Reading an antibody interface on the YjdM C-terminal domain

Let's begin with the surface our binder covers. It belongs to a bacterial YjdM C-terminal domain-containing protein, and consists of a lysine-rich loop beside a set of strands, where leucines and valines sit among charged side chains.

Here is the target: MAVVDVNGVELQSGDNIVVIKDLKLKGSKNSVKQGTKAKIRLTKNENEVECKLDKLGTVVLKTEFIRKA

And here is our starting antibody Fv: VH: EVQLVQSGAEVKKPGASVKVSCKASGYTFTDGFMHWVRQAPGQGLEWIGGIFLEDGVKVYRRKFQGRVTMTADTSTSTVYMELSSLRSEDTAVYYCARQDYSGGLDVWGQGTLVTVSS VL: DVQVTQSPSSLSASVGDRVTITCRSSQSLLDDDGNNLFSWYLHKPGKAPQLLIYEASKRASGVPDRFSGSGSGTDFTLTISSLQPEDFATYYCMQNYGSPNTFGQGTKVEIK

A model of the two together, with the target as the first chain:
């Protein structure tokens, strides 16, 4: 099972990634903007990664919305 | 009228999983953040996590990470919370709740009792 | 984690009494726009919680004006100006400034 970014590049826990589009957080004053950088941890779901983001804490993002830095 | 209707009560054994549904009606389903909150007997309200419905960004309380999965089905306007590796301390009433633009949890489901007993 | 602490844990009151409940946050809950990401809820056994106050001071739709919220930043107060029979319940504050979102431990308001 390979976890890959939007470009098909393989990801591992500890990798740095960049969010590739503004992610809609309707109902929140916080946002996840294109260009946000984070260090990830893999989960059991190959289509998602876990990371910590300021003001949002630990979040799960779809791999289609990130690229390896 | 905005409503959140949850699935019925569940009885589970330790180590099993439970999947609670929360069906939304009366508003644009993709416009919000759906929270999950529980209350164990004799305890206060405990936040579990939530899902931002448009782009599927999920936020889980750390104690539940690895055991909780939140998903949504836009075709049925339904959010799901699955909790795995159940323990007796997971016995609680589980609520879904909608957050509006003001940050308040303005609409709540009726609650789902999940009982975990050996 | 941002923590919110309620006081008191319980109180006894009579119909018509003025009741105050406080919450203190471990950090400021003001966002960049000057809004407090803080709310108050009422909860009765067997029923879902009900939103009373959002953004620290704004009444939710349908909430009687005997309920008011005040405070900003770290210190917040819920006031019930004249307690009614239907107001005997447990009250919770909640912050949604930071993840995890956190509730206070609750304040049970009982009939004297």
């Amino acid at each position: 099972m390979a976890v890959v970014d939007v470009n098909g590049v393989e990801l591992q826990s500890g990798d740095n990634i960049v969010v590739i589009k503004d992610l809609k957080l309707k109902g929140s004053k916080n946002s996840v903007k294109q260009g946000t950088k984070a260090k990830i941890r893999l989960t059991k779901n190959e289509n998602e990664v876990e990371c910590k983001l300021d003001k949002l804490g630990t979040v799960v993002l779809k791999t289609e919305f990130i690229r390896k830095a | 009228e905005v409503q959140l209707v949850q699935s019925g009560a569940e009885v589970k054994k330790p180590g099993a999983s439970v999947k609670v549904s929360c069906k939304a009606s009366g508003y644009t389903f993709t416009d919000g953040f759906m929270h999950w909150v529980r209350q164990a007997p004799g305890q206060g309200l405990e936040w579990i996590g939530g899902i931002f419905l448009e782009d599927g960004v999920k936020v889980y309380r750390r104690k539940f990470q690895g055991r909780v999965t939140m998903t949504a089905d836009t075709s049925t306007s339904t959010v799901y919370m699955e909790l795995s590796s159940l323990r007796s301390e997971d016995t609680a009433v589980y609520y879904c709740a909608r957050q509006d633009y003001s940050g308040g949890l303005d609409v709540w489901g009726q609650g789902t009792l999940v009982t975990v007993s050996s | 984690d941002v923590q919110v602490t309620q006081s008191p844990s319980s109180l006894s009151a009579s119909v018509g009494d003025r009741v105050t409940i406080t919450c203190r946050s471990s950090q400021s809950l003001l966002d960049d726009d000057g809004n407090n990401l803080f709310s108050w809820y009422l909860h009765k056994p067997g029923k879902a919680p009900q939103l009373l106050i959002y953004e620290a001071s704004k009444r939710a739709s349908g909430v009687p004006d005997r309920f008011s919220g005040s405070g900003s930043g770290t210190d917040f107060t819920l006031t019930i100006s004249s307690l009614q029979p239907e107001d005997f319940a447990t009250y919770y504050c909640m912050q949604n400034y930071g993840s995890p979102n956190t509730f206070g431990q609750g304040t049970k308001v009982e009939i004297k």

Binder residues carry H: or L: for the heavy or light chain, numbered sequentially along each, and residues without a prefix are the target's. All the structures and binding effects we discuss are computed, and it would take experiments to confirm them.

Our first variant, L:L37->W, comes out ahead of the start in the prediction. In CDR-L1, the leucine only grazes K29, whereas tryptophan lies against G27, S28 and K29. A broad ring probably suits the backbone that a glycine leaves exposed. CDR-H2 also shifts, trading contacts at K21 and K24 for packing on K26, G27 and V60. This becomes the running best.

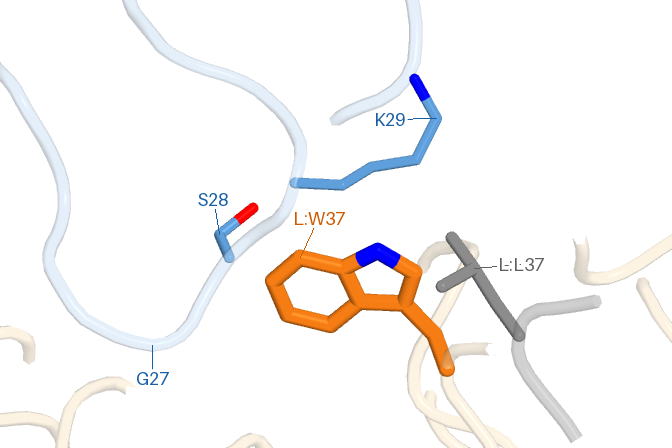
L:L37->W beside G27, S28 and K29, with the old side chain gray, the new one orange and the target blue. These views use one predicted model apiece and draw its polar contacts as dashes; a bond that most other predictions lack is treated as absent in the text.

With H:V57->P, computed binding goes down sharply. This CDR-H2 valine rests on L25 and L61, bridging loop and strand, and with proline the complex cannot be placed reliably. Proline may distort the neighbouring backbone, where H:K58 hydrogen-bonds to V60.

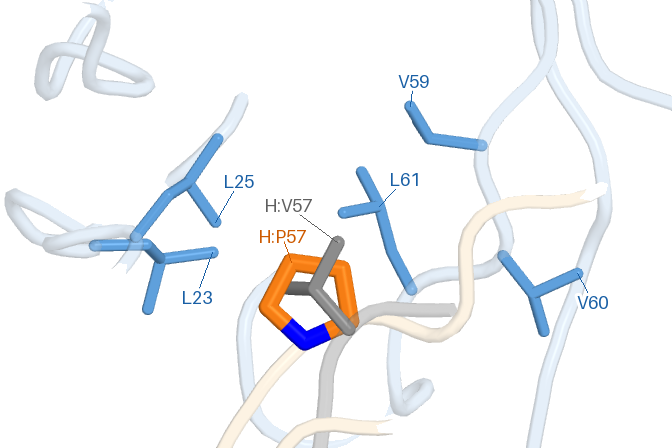
H:V57->P near L23, L25, V59 and L61.

H:V57->A/H:Y101->G/L:W37->L underperforms badly in silico. Each edit shrinks a side chain that touches the target: valine at L25 and L61, the CDR-H3 tyrosine at K26, and tryptophan along G27 to K29. No dependable structure emerges, and we cannot divide the blame.

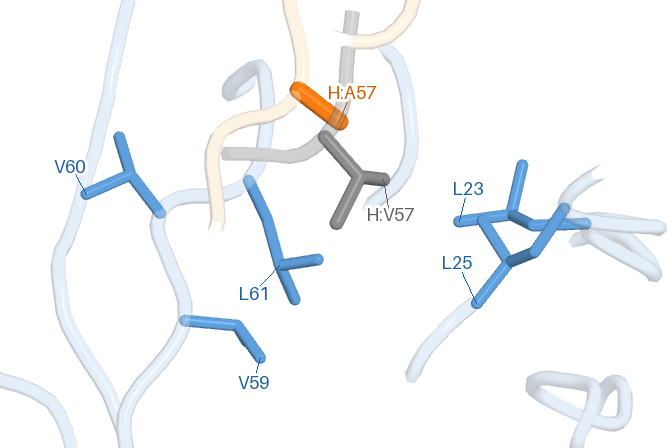
H:V57->A near L25 and L61, laid onto the earlier design's pose.

H:G56->A/L:N96->Q/L:G98->D is far more likely to bind, by the model. In CDR-L3, where glycine had no lasting contact, aspartate forms a salt bridge with K55 and a hydrogen bond with N30. Next door, L:S99 gains a backbone hydrogen bond to K55. The CDR-H2 alanine settles against K62, while L:Q96, like the asparagine, only skims G27. This variant alone cannot assign credit, and we carry all three edits forward.

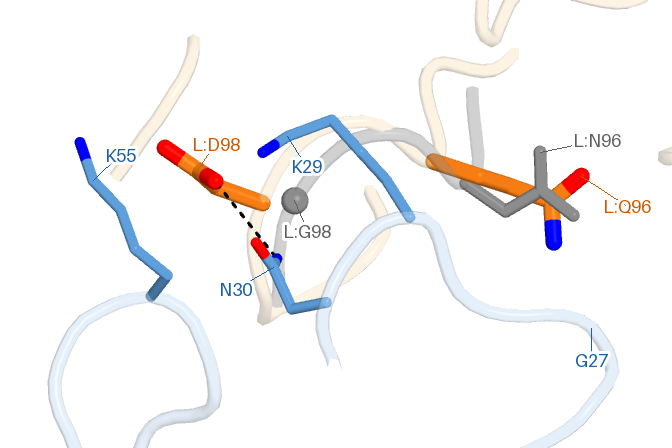
L:G98->D and L:N96->Q with G27, K29, N30 and K55.

Now take H:V57->L, which comes out far behind in the prediction. Leucine keeps L25 and L61 and also reaches V59, but the backbone of L:Y97 loses its hydrogen bond to N30. Perhaps the longer side chain nudges the binder out of position.

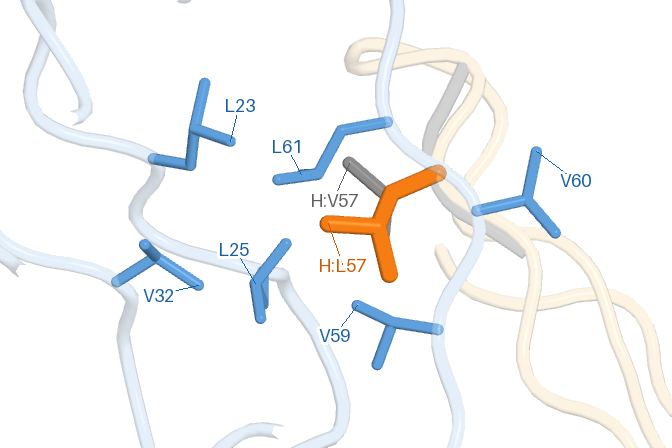
H:V57->L among L25, V59 and L61.

Computed binding drops steeply for H:F52->L/H:K58->H/H:Y101->W. In the running best, CDR-H2's H:F52 covers L25, K26 and S28, H:K58 pairs with the charge of E48, and H:Y101 hydrogen-bonds to K26. The variant's placement is too uncertain to tell us which change matters.

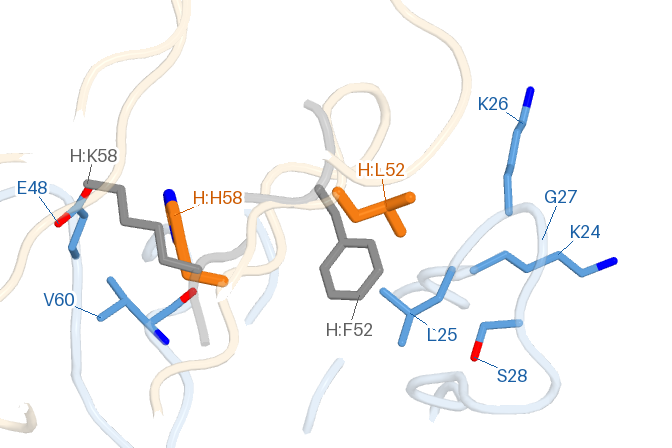
H:K58->H and H:F52->L with L25, K26, S28, E48 and V60.

L:W37->Y is, by the model, much less likely to bind. Tyrosine still covers G27 and S28 but gives up K29, and the bond from L:Y97 to N30 disappears too. Being aromatic seems insufficient here; the breadth of tryptophan probably matters.

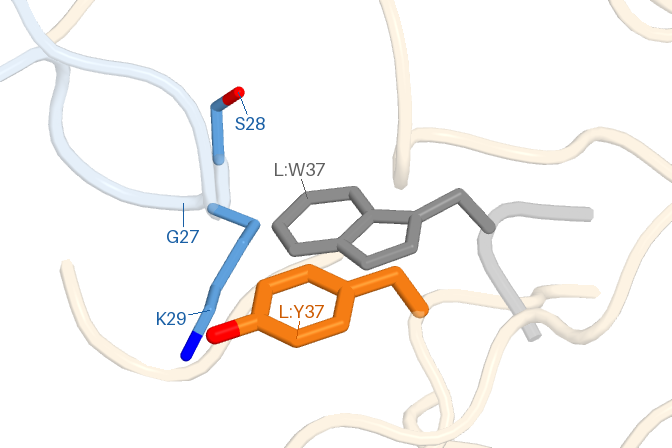
L:W37->Y alongside G27, S28 and K29.

H:D55->I/H:D100->L/L:W37->Y underperforms by a wide margin in silico. The CDR-H2 isoleucine keeps L23 and exchanges L25 for F65, the CDR-H3 leucine loses a faint contact with G27, and the tyrosine holds only K29. H:Q99 also loses its hydrogen bond to G27. Since the tyrosine is costly alone, we cannot judge its companions.

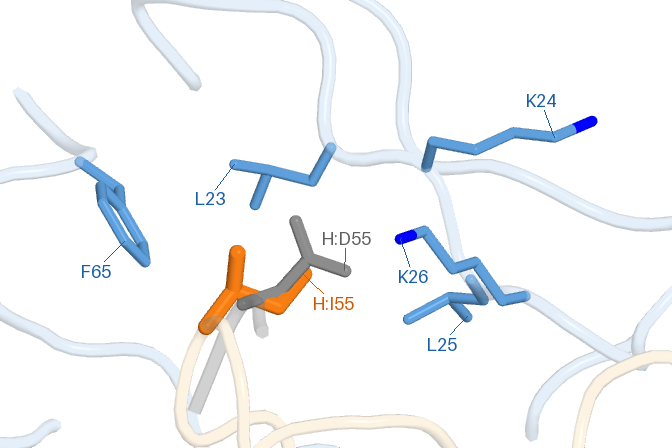
H:D55->I near L23, L25 and F65.

For H:F33->E, in CDR-H1, computed binding goes down a long way. Phenylalanine hardly meets K26 and G27, while glutamate presses against both and hydrogen-bonds to their backbone. H:F52 loses K26, but its neighbours gain contacts, so the contacts don't explain the result. One possible cost is stripping water from a charged group.

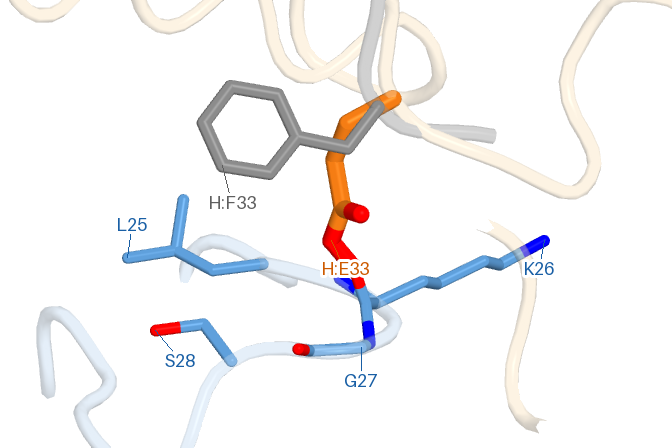
H:F33->E facing L25, K26, G27 and S28.

The prediction puts H:K58->T/L:W37->L/L:S99->F far behind. The edits remove the lysine that pairs with E48, the ring that covers the loop, and a small serine tucked against L56. Phenylalanine may be too bulky there, but without a trustworthy structure that remains a guess.

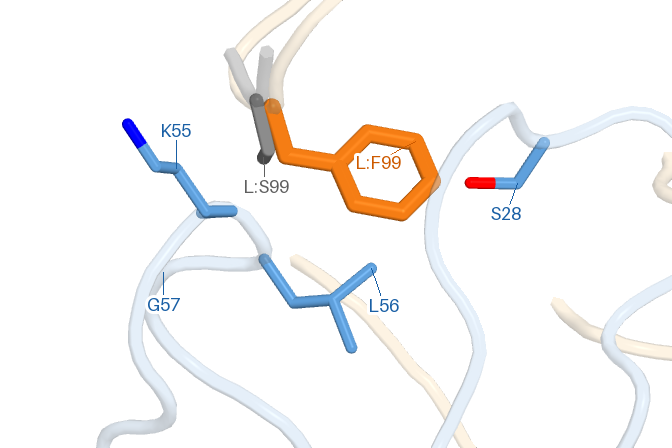
L:S99->F near K55, L56 and G57, laid onto the earlier design's pose.

H:D55->Y outperforms the running best in silico. Aspartate sits against L23 and L25, greasy company for a charge, while tyrosine rests on L23 and F65. An aromatic ring plausibly suits this hydrophobic patch better. We keep the tyrosine.

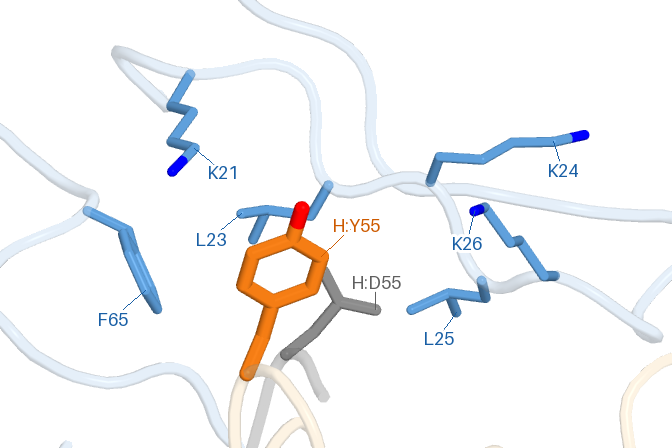
H:D55->Y beside L23, L25 and F65.

With L:Q96->N, computed binding stays about level. Glutamine merely brushes K29, and asparagine makes no consistent contact, so this position seems to contribute little directly. The running best retains glutamine.

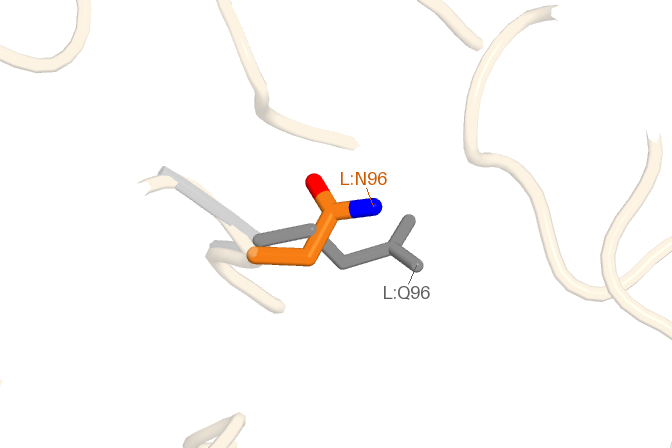
L:Q96->N, with no target residue close enough to draw.

H:F33->N is about as likely to bind as the running best, by the model. Phenylalanine now leans on L25 and S28; asparagine instead hydrogen-bonds to the K26 backbone. K26 also gains a salt bridge from H:E54 and loses its packing with H:F52. This even trade suggests that glutamate's problem was charge or length rather than polarity. Phenylalanine stays.

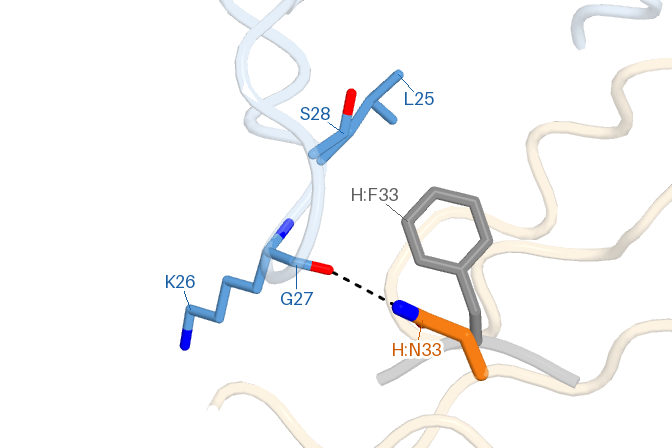
H:F33->N facing L25, K26, G27 and S28.

H:V57->E/H:Y101->G/L:D31->P falls far behind in the prediction, with no reliable placement. A charge replaces the valine on L25 and L61, the ring on K26 vanishes, and proline enters CDR-L1 where aspartate just grazed K29. Any of these could contribute.

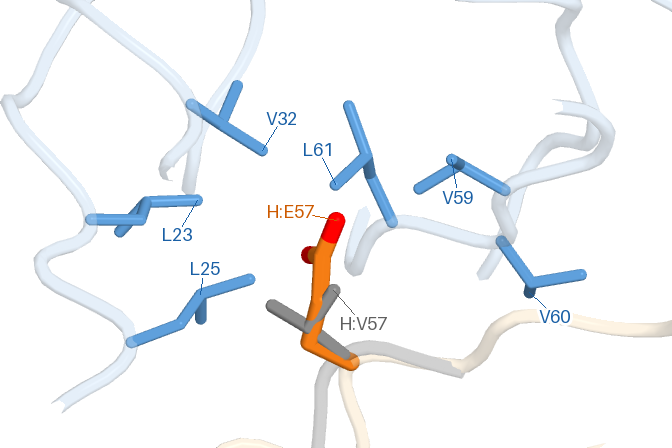
H:V57->E near L25, V59 and L61, laid onto the earlier design's pose.

For H:Y55->I/H:A56->W/L:Y97->K, computed binding goes down heavily. The outgoing residues touch L23 and F65, K62, and K29 and N30, respectively. Tryptophan might crowd K62, and lysine might repel K29, but the modelled complex is too uncertain to say.

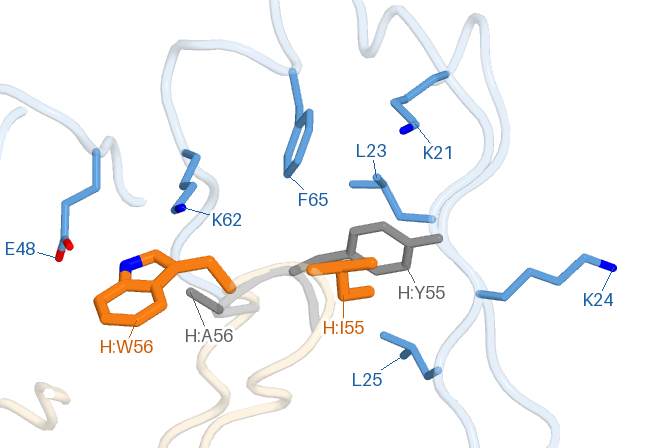
H:Y55->I and H:A56->W with L23, K62 and F65.

H:A56->G comes out roughly even in silico. Alanine's packing on K62 gives way to glancing contacts with E48, V60 and K62, and the running best keeps alanine. Since undoing either this edit or L:N96->Q changes little, L:G98->D probably supplied most of their shared gain, although it is never tested alone.

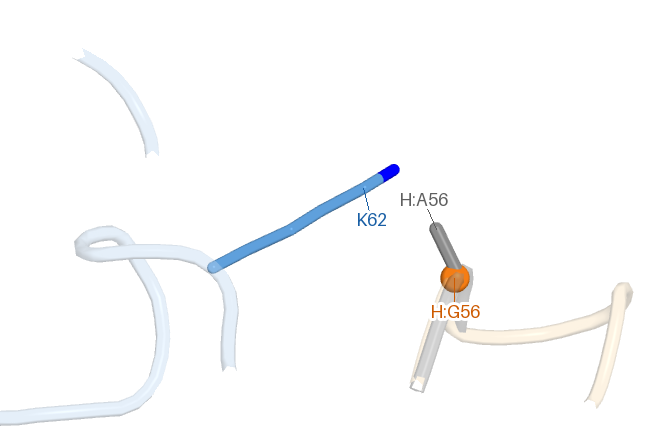
H:A56->G next to K62.

So our best design overall carries H:D55->Y/H:G56->A/L:L37->W/L:N96->Q/L:G98->D. It comes out far ahead of the start in the prediction, with a confidently modelled interface.

Its sequence is: VH: EVQLVQSGAEVKKPGASVKVSCKASGYTFTDGFMHWVRQAPGQGLEWIGGIFLEYAVKVYRRKFQGRVTMTADTSTSTVYMELSSLRSEDTAVYYCARQDYSGGLDVWGQGTLVTVSS VL: DVQVTQSPSSLSASVGDRVTITCRSSQSLLDDDGNNWFSWYLHKPGKAPQLLIYEASKRASGVPDRFSGSGSGTDFTLTISSLQPEDFATYYCMQQYDSPNTFGQGTKVEIK

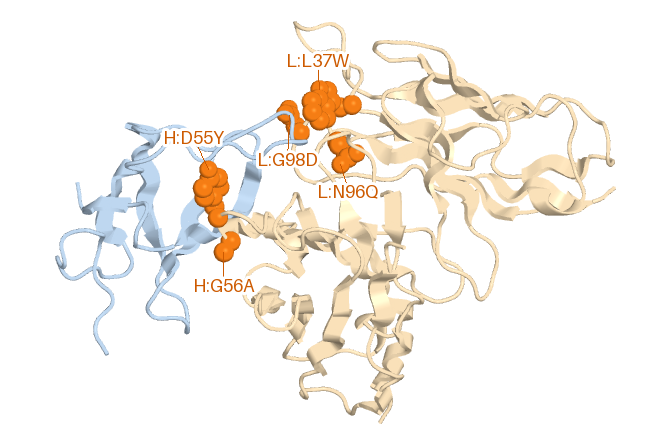
The whole final complex, with the target pale blue, the binder pale orange and side chains that differ from the start as orange spheres.

What, then, does this target want? On the light chain, the predictions favor a broad L:W37 across G27 to K29, and probably an acidic L:D98 between K55 and N30, beside a small L:S99. On the heavy chain, they favor an aromatic H:Y55 against L23 and F65, and a compact H:V57 on L25 and L61. The best design also keeps H:F52 and H:Y101 on the loop and H:K58 paired with E48, though none is tested singly.

The predictions tolerate glycine for H:A56 and asparagine for H:F33 or L:Q96. They argue against glutamate in place of H:F33, leucine or tyrosine in place of L:W37, and proline or even the slightly larger leucine in place of H:V57.